The surface this antibody covered on its target, an Imm50 family immunity protein from Propionibacterium, had three parts: a stretch of loop near the amino terminus, a short helix beside it, and the exposed side chains of neighbouring strands.

Target sequence: MRRSNVEYPLHDWWAANISGSRGLFEVFGGRPANLDAAVCNAIRFDPFPSSAFLEIELADFPDEPPPRWVSNEYDTVALKIQMTGCHDLSASGTLEPCSITITPSTEGNYTVLASDNFNFSFAAKYSLISTMRAIKSSRTNGQFEIG

Starting antibody Fv: VH: EVQLQQSGPELVQPGASVKISCKTSGYPIIFFYMHWVKQSHGKSLEWIGGIDPAWDFTSYKQSFKDKATLTVDKSSSTAYMELNSLTSEDSAVYYCATTTLLYWGQGTLVTVSA VL: DILLTQSPAILSVSPGERVSFSCRASQSIGSAVHWFQQRINGSPRLLIEYASTLASGIPSRFSGSGSGTDFTLTINSVESEDIADYYCQQYYKEPLTFGSGTKLEIK

A model of the two together, with the target as the first chain:
């Protein structure tokens, strides 16, 4: 079942207006998956063009997942997010998985903050959810320590 | 900066179809949800629908579901809207616009002869 | 569908005057409102987003206010280049809808 009365959020959601976010909304059965307790396992910055590539594991999983996700004991949604027009990069700390926040700013830009023992922040002009897949959780298995 | 360049004016007969293009430059189209908007002469703006190119996900205003078809060619960074079974009520300027309606094309005039 | 009612249909003012445009939504839409300017033969131009945030490159004489159902666009000192039609637009939910517009005339 079932979605009724639930509309794609055009505002007040971290992924509102990010390309690919309608697919994320649909995979979660018509609800806006949040980044609460999500883990950023990897980030790559390219200086030419100024891009960032994030790998994020959501703490939430769809109640009625797509058929291709059901039979493989998956429990975690993993996103790859590509951002462009990146600037004001700062990073420090110990390289390890971190929590992450993505905040739309005025004019449609994004501010990204990651914190824990590994901290980074940057701003970006455009964002795309380029990949969305199901996995077995990496948060409890050291086998995903390398990105 | 993002720029949207639409195809030129169309003069067509009733019952025909027209396909309007909207080419993006500055950034690849995959980063944008593309909206399409109708404006009849001397009237307000009316949202037709939009397309998320990352998943080819489309959404349409109910009155346009059987009138308009939205597509994207990612390799050419071009969005398209096809209007079918044209009548005089379809005569209007049609705009494409990006995700938050920040960037707009110059508009495409479609005139359906009586 | 969320109906946006703009009033008045025409505003006629002298240069330098303060003018306000009204937009009323048929239901509460929080602050999910944009304001657009459209000059003759031009494309719509975003002025205000999220009810009150001035868009990049827009002169500071423009401002927006309101939430819920009542929204206002204000030009604090009208200039001759402000001759245009002005539209409010809601993005609270699909279908996106626009108000009927208010035409600004300069005496």
């Amino acid at each position: 079942m079932r979605r009724s009365n639930v509309e794609y959020p055009l505002h007040d959601w971290w992924a509102a207006n990010i390309s690919g976010s309608r697919g994320l909304f649909e995979v979660f059965g018509g609800r806006p998956a949040n980044l609460d307790a999500a883990v950023c396992n990897a980030i790559r910055f390219d200086p030419f063009p100024s891009s960032a590539f994030l790998e994020i594991e959501l703490a939430d999983f769809p109640d009625e997942p797509p058929p291709r996700w059901v039979s493989n004991e998956y429990d975690t949604v993993a996103l790859k997010i590509q951002m462009t027009g990146c600037h004001d990069l700062s990073a420090s700390g110990t390289l390890e998985p971190c929590s992450i926040t993505i905040t739309p700013s005025t004019e449609g830009n994004y501010t990204v903050l990651a914190s824990d023992n590994f901290n980074f922040s940057f701003a970006a002009k455009y964002s795309l959810i380029s990949t969305m897949r199901a996995i077995k959780s990496s948060r409890t298995n050291g086998q995903f320590e390398i990105g | 900066e993002v720029q949207l360049q639409q195809s030129g004016p169309e003069l067509v007969q009733p019952g025909a179809s027209v396909k309007i293009s909207c080419k993006t430059s500055g950034y690849p189209i995959i980063f944008f949800y593309m909206h399409w908007v109708k404006q009849s002469h001397g009237k307000s703006l009316e949202w037709i629908g939009g397309i998320d190119p990352a998943w080819d996900f489309t959404s349409y205003k109910q009155s346009f579901k059987d009138k308009a078809t939205l597509t994207v060619d990612k390799s050419s960074s071009t969005a398209y809207m096809e209007l079918n079974s044209l009548t005089s009520e379809d005569s209007a300027v049609y705009y494409c616009a990006t995700t938050t309606l920040l960037y707009w094309g110059q508009g495409t005039l479609v005139t359906v002869s009586a | 569908d969320i109906l946006l009612t703009q009033s008045p249909a025409i505003l006629s003012v002298s240069p330098g005057e303060r003018v306000s445009f009204s937009c009323r939504a048929s239901q509460s839409i929080g602050s999910a409102v944009h304001w657009f300017q459209q000059r003759i033969n031009g494309s719509p131009r975003l002025l205000i987003e999220y009810a009150s945030t001035l868009a990049s490159g827009i002169p500071s004489r423009f401002s927006g206010s309101g939430s819920g159902t009542d929204f206002t666009l204000t030009i604090n000192s009208v200039e001759s280049e402000d001759i245009a039609d002005y539209y409010c637009q809601q993005y609270y939910k699909e279908p996106l809808t626009f108000g009927s517009g208010t035409k600004l005339e300069i005496k």

Residues are numbered sequentially along each chain, without an antibody numbering scheme. All structures and binding effects here were predicted by computation and should not be taken as experimental results.

At the start, the heavy chain's first CDR lay across the strands around target Tyr126, and its second met target Ser19, Gly20 and the helix bearing Arg22. The light chain covered target Leu10 and His11 and reached Thr106.

The first variant was heavy-chain Tyr27→Leu + Ile30→Trp. Tyr27 had rested against target Tyr126, while Ile30 touched target Leu128 and made a backbone hydrogen bond to Ser19. The variant was predicted to be a weaker binder than the starting design. Leu27 still reached Tyr126 and Trp30 kept the backbone bond, but the Leu128 contact disappeared. A poorly fitting indole or the loss of an aromatic partner for Tyr126 could have been responsible.

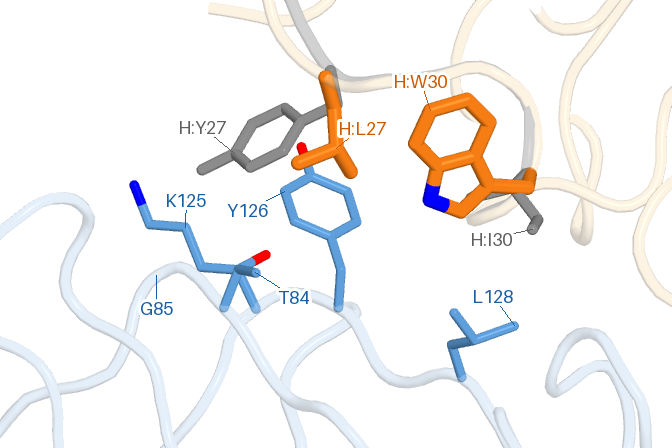
Heavy-chain Tyr27→Leu + Ile30→Trp near target Tyr126 and Leu128, with old side chains in gray, new ones in orange and target residues in blue. Each close-up shows one of several predicted models, with close polar atoms joined by dashes; only those that persist from model to model count as bonds in the text.

Next came heavy-chain Tyr33→Phe + Pro53→Ala + Phe57→Ile. Tyr33 and Phe57 had both lain against target Arg22, Phe57 also met Glu26, and Pro53 only grazed Ser19. Computed against the starting design, the outcome was positive for binding, and this became the best design so far. Phe33 and Ile57 stayed on Arg22, while Ala53 had no consistent contact. Heavy-chain Trp55 traded its hydrogen bond to the target's Gly20 backbone for one to Ile129 and left Gly23. The loop may have settled more comfortably, though no single substitution could be credited.

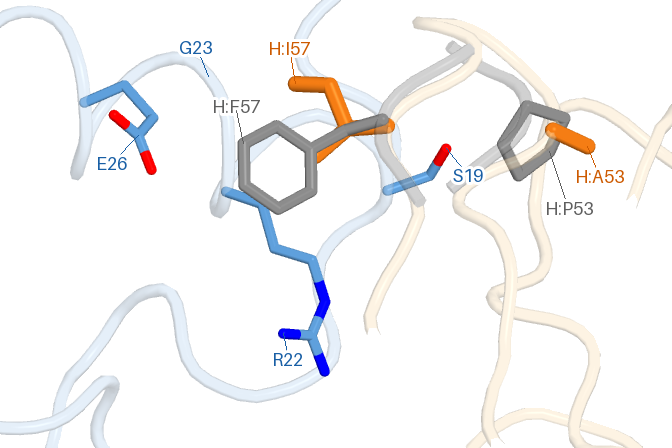
Heavy-chain Phe57→Ile + Pro53→Ala beside target Ser19, Arg22 and Glu26.

Heavy-chain Asp52→His replaced a residue that hydrogen-bonded to target Ser19 and the Gly20 backbone. For this variant, predicted affinity declined sharply. The complex could not be modelled reliably, so its new contacts were unknown. A small carboxylate is a good acceptor for backbone amides, and the larger imidazole probably could not reproduce that fit.

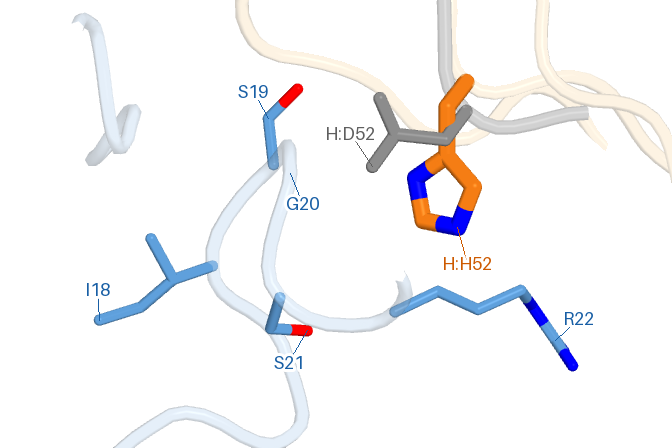
Heavy-chain Asp52→His beside target Ser19, Gly20 and Arg22.

Heavy-chain Ser59→Arg + light-chain Tyr50→Ser changed two residues that only brushed the target, at Arg22 and Asp12 respectively. Expected affinity after these substitutions was greatly reduced, and no dependable binding orientation emerged. The slight original contacts did not explain so large an effect. Arg59 may have repelled target Arg22, or Tyr50 may have supported the surrounding loops.

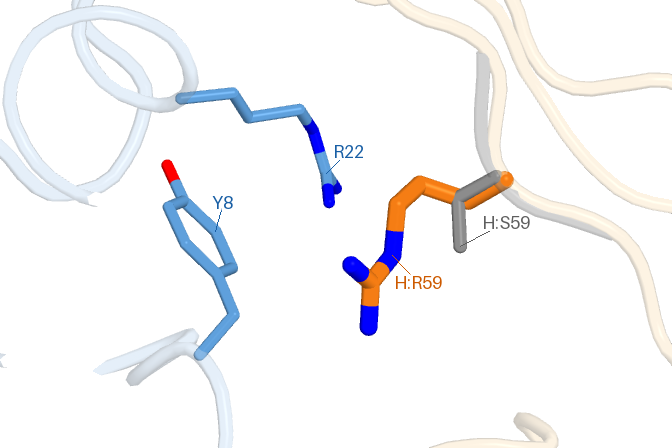
Heavy-chain Ser59→Arg laid onto the earlier design's pose, near target Tyr8 and Arg22.

Light-chain Glu94→Leu altered a CDR3 residue that formed a salt bridge with target Arg22 and touched Leu10. The substitution was modelled as strongly unfavorable, leaving the antibody's placement uncertain. Leucine could in principle suit Leu10, but it cannot balance an arginine's charge, so the salt bridge was probably the more valuable interaction.

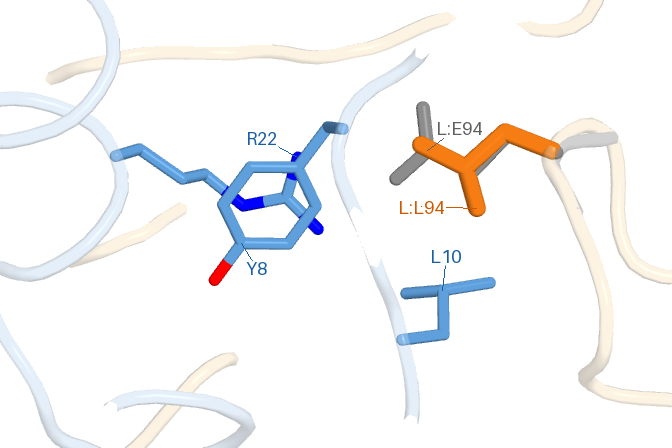
Light-chain Glu94→Leu superimposed on the earlier design's pose, near target Leu10 and Arg22.

The following variant combined heavy-chain Asp52→Tyr + light-chain Glu49→Leu + light-chain Tyr92→Phe. Asp52 had held target Ser19 and Gly20, framework Glu49 had touched target Thr106 and hydrogen-bonded to the Glu107 backbone, and Tyr92 had leaned on target His11. The prediction was a large loss in affinity, with no trustworthy complex to inspect. All three changes altered polar groups, but given the histidine result, a bulky ring at position 52 may have been enough.

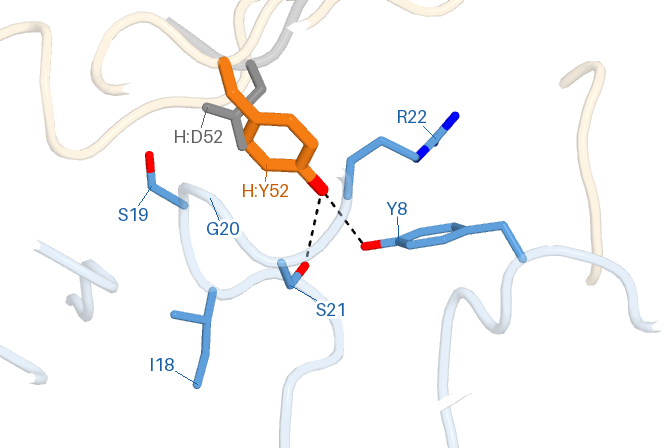
Heavy-chain Asp52→Tyr among target Ser19, Gly20, Ser21 and Arg22.

Heavy-chain Phe33→Trp + light-chain Thr53→Phe enlarged the residues facing target Arg22 and Thr106 respectively. Relative to the best design so far, this was predicted to be a weaker binder. Both new side chains kept the same partners, so the contacts offered no clear explanation. The extra bulk won no additional partner and may have crowded either site.

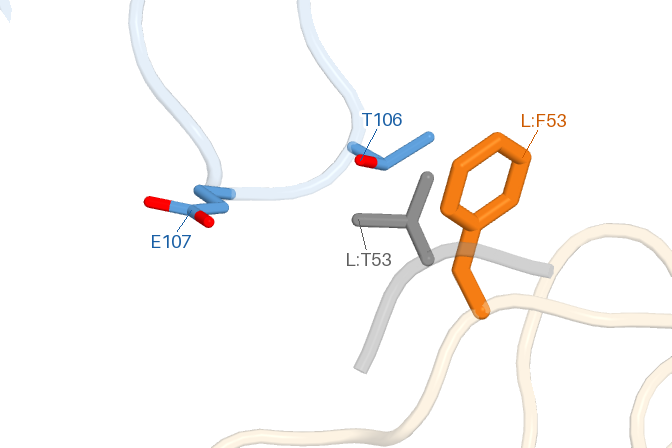
Light-chain Thr53→Phe next to target Thr106 and Glu107.

Another variant carried heavy-chain Phe33→Tyr + heavy-chain Trp55→Phe + light-chain Ala32→Ser. Phe33 had met target Arg22, and Ala32 target His11. Trp55 had contacted target Gly20, Ile129 and Met132, with a hydrogen bond to the Ile129 backbone. The computed outcome was roughly flat for binding, and the variant was not kept. Tyr33 remained on Arg22, Phe55 retained Gly20 and Met132, and Ser32 scarcely reached His11. Heavy-chain Asp52 moved from Ser19 toward Arg22, and heavy-chain Ile57 gained Glu26. These changes might each have been neutral, or might have cancelled.

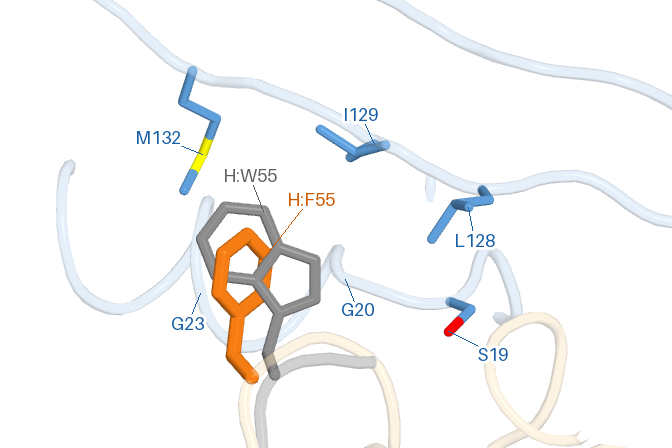
Heavy-chain Trp55→Phe near target Gly20, Ile129 and Met132.

Heavy-chain Phe31→Arg replaced a ring nestled among target Gln82, Thr84, Tyr126, Ser127 and Leu128. Predicted affinity declined steeply, and no binding mode could be assigned with confidence. This uncharged patch of strand probably needed a flat, nonpolar cover, which a flexible, charged arginine would supply poorly.

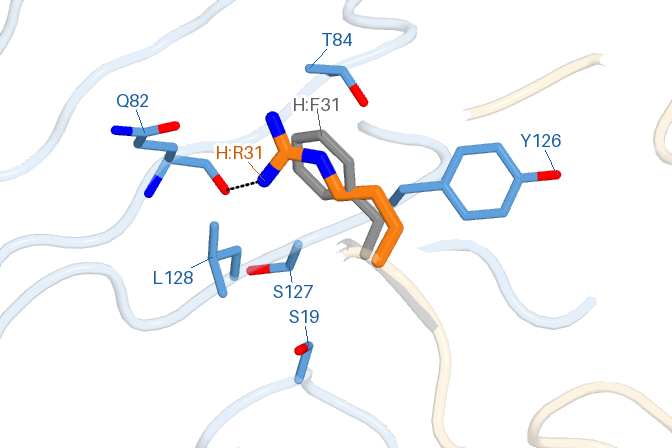
Heavy-chain Phe31→Arg against target Gln82, Thr84, Tyr126 and Leu128.

In heavy-chain Tyr27→Phe + Thr99→Asp, the old tyrosine had touched target Thr84 and Tyr126, and the CDR3 threonine had touched target Asn17. Modelled affinity afterwards was much reduced. Phe27 preserved both contacts, but Asp99 nearly lost Asn17. Heavy-chain Val2 also came away from Tyr126, and heavy-chain Asp52 from Ser19. Placing an unpaired charge beside Asn17 was a plausible cause, although the missing hydroxyl at position 27 could not be excluded.

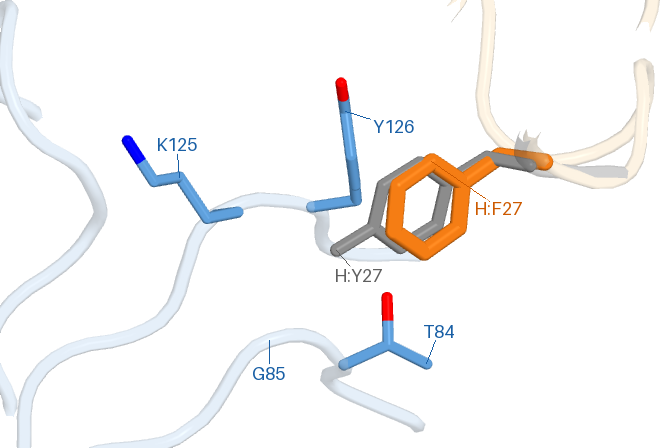
Heavy-chain Tyr27→Phe beside target Thr84 and Tyr126.

Heavy-chain Trp55→Phe was then made alone, again replacing the indole that touched target Gly20 and Met132 and bonded to the Ile129 backbone. It was predicted to be favorable and was carried forward. Phe55 kept Gly20 and Met132 but gave up Ile129. Heavy-chain Asp52 released Ser19, drew against Gly20 and Arg22, and gained a hydrogen bond to the Arg22 backbone. The smaller ring may have let the loop sit closer to the helix. In hindsight, Tyr33, Ser32 or both had probably masked this benefit in the earlier combination.

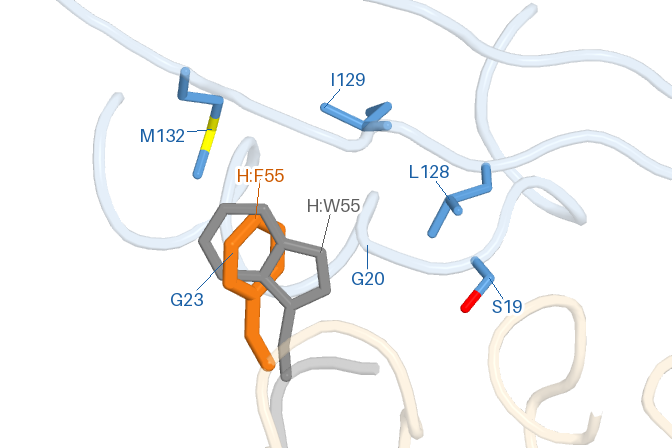
Heavy-chain Trp55→Phe with target Gly20, Leu128, Ile129 and Met132.

Light-chain Tyr91→Trp changed a CDR3 ring that lay against target His11. The calculation gave essentially no change in affinity, so the best design so far stood. Trp91 contacted target Leu10 and hydrogen-bonded to its backbone, while light-chain Tyr50 picked up His11. The indole seemed to have exchanged one useful contact for another of similar worth.

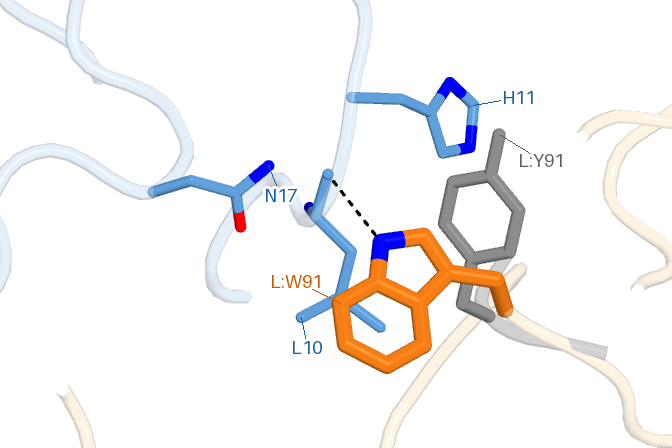
Light-chain Tyr91→Trp near target Leu10, His11 and Asn17.

Heavy-chain Phe32→Tyr + Phe33→Leu altered adjacent rings that faced target Tyr126 and Arg22 respectively. This variant was expected to bind far more weakly than the best design so far. Tyr32 stayed on Tyr126, but Leu33 left Arg22 for Asn17. Aromatic faces pair well with arginine, and every aromatic residue tried at position 33 had kept that contact. Losing the ring was therefore the likelier cause, though the added hydroxyl at position 32 was not tested separately.

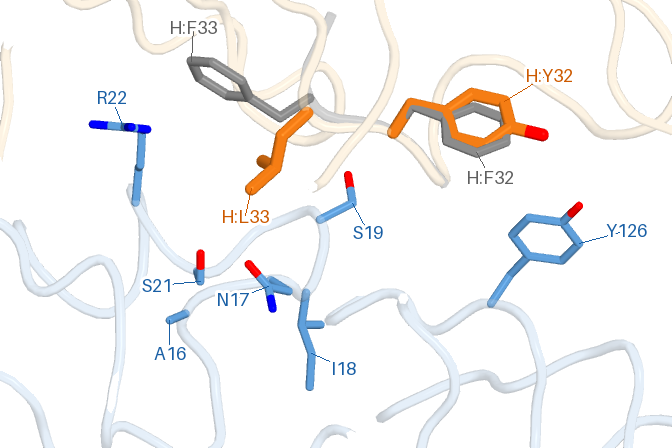
Heavy-chain Phe32→Tyr + Phe33→Leu with target Asn17, Arg22 and Tyr126.

Light-chain Ala32→Val + Tyr91→Trp changed two residues that both touched target His11. The computed outcome was positive for binding, and both substitutions were kept. Val32 held His11 while Trp91 again contacted Leu10 and bonded to its backbone. Light-chain Ser56 gained a hydrogen bond to target Glu107, although light-chain contacts with Thr106 and the bond from heavy-chain Asp52 to the Arg22 backbone were lost. Since Trp91 alone had been neutral, valine appeared to make the difference, at least alongside tryptophan, perhaps by covering His11 more fully than alanine.

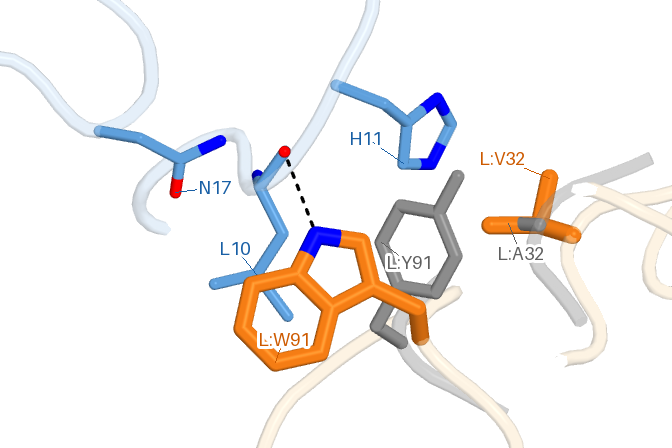
Light-chain Ala32→Val + Tyr91→Trp beside target Leu10, His11 and Asn17.

That variant was the best overall. It carried heavy-chain Tyr33→Phe + Pro53→Ala + Trp55→Phe + Phe57→Ile and light-chain Ala32→Val + Tyr91→Trp. Its interface was modelled confidently, and it was predicted to bind far better than the starting design.

Final sequence: VH: EVQLQQSGPELVQPGASVKISCKTSGYPIIFFFMHWVKQSHGKSLEWIGGIDAAFDITSYKQSFKDKATLTVDKSSSTAYMELNSLTSEDSAVYYCATTTLLYWGQGTLVTVSA VL: DILLTQSPAILSVSPGERVSFSCRASQSIGSVVHWFQQRINGSPRLLIEYASTLASGIPSRFSGSGSGTDFTLTINSVESEDIADYYCQQWYKEPLTFGSGTKLEIK

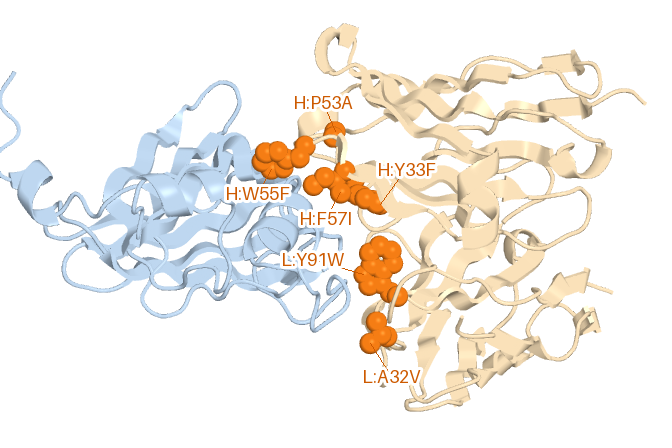
The whole final complex, with the target in pale blue, the antibody in pale orange and side chains that differ from the start as orange spheres.

For this target, the predictions favored an aromatic cover over the strands around Tyr126 and Leu128, centred on heavy-chain Phe31 and flanked by Tyr27, Ile30 and Phe32. Target Arg22 was best served by a ring at heavy-chain position 33 and a carboxylate at light-chain position 94. Target Gly20 suited the small, acidic heavy-chain Asp52, with phenylalanine preferred to tryptophan at position 55 beside Met132. Target Leu10 and His11 favored light-chain Val32 paired with Trp91.

The predictions argued against bulky rings at heavy-chain position 52, arginine at heavy-chain position 31, and removing the salt bridge to target Arg22. Less certainly, because they were tried only in combinations, they discouraged a positive charge near target Arg22, an acid near target Asn17, and larger side chains that gained no new partner.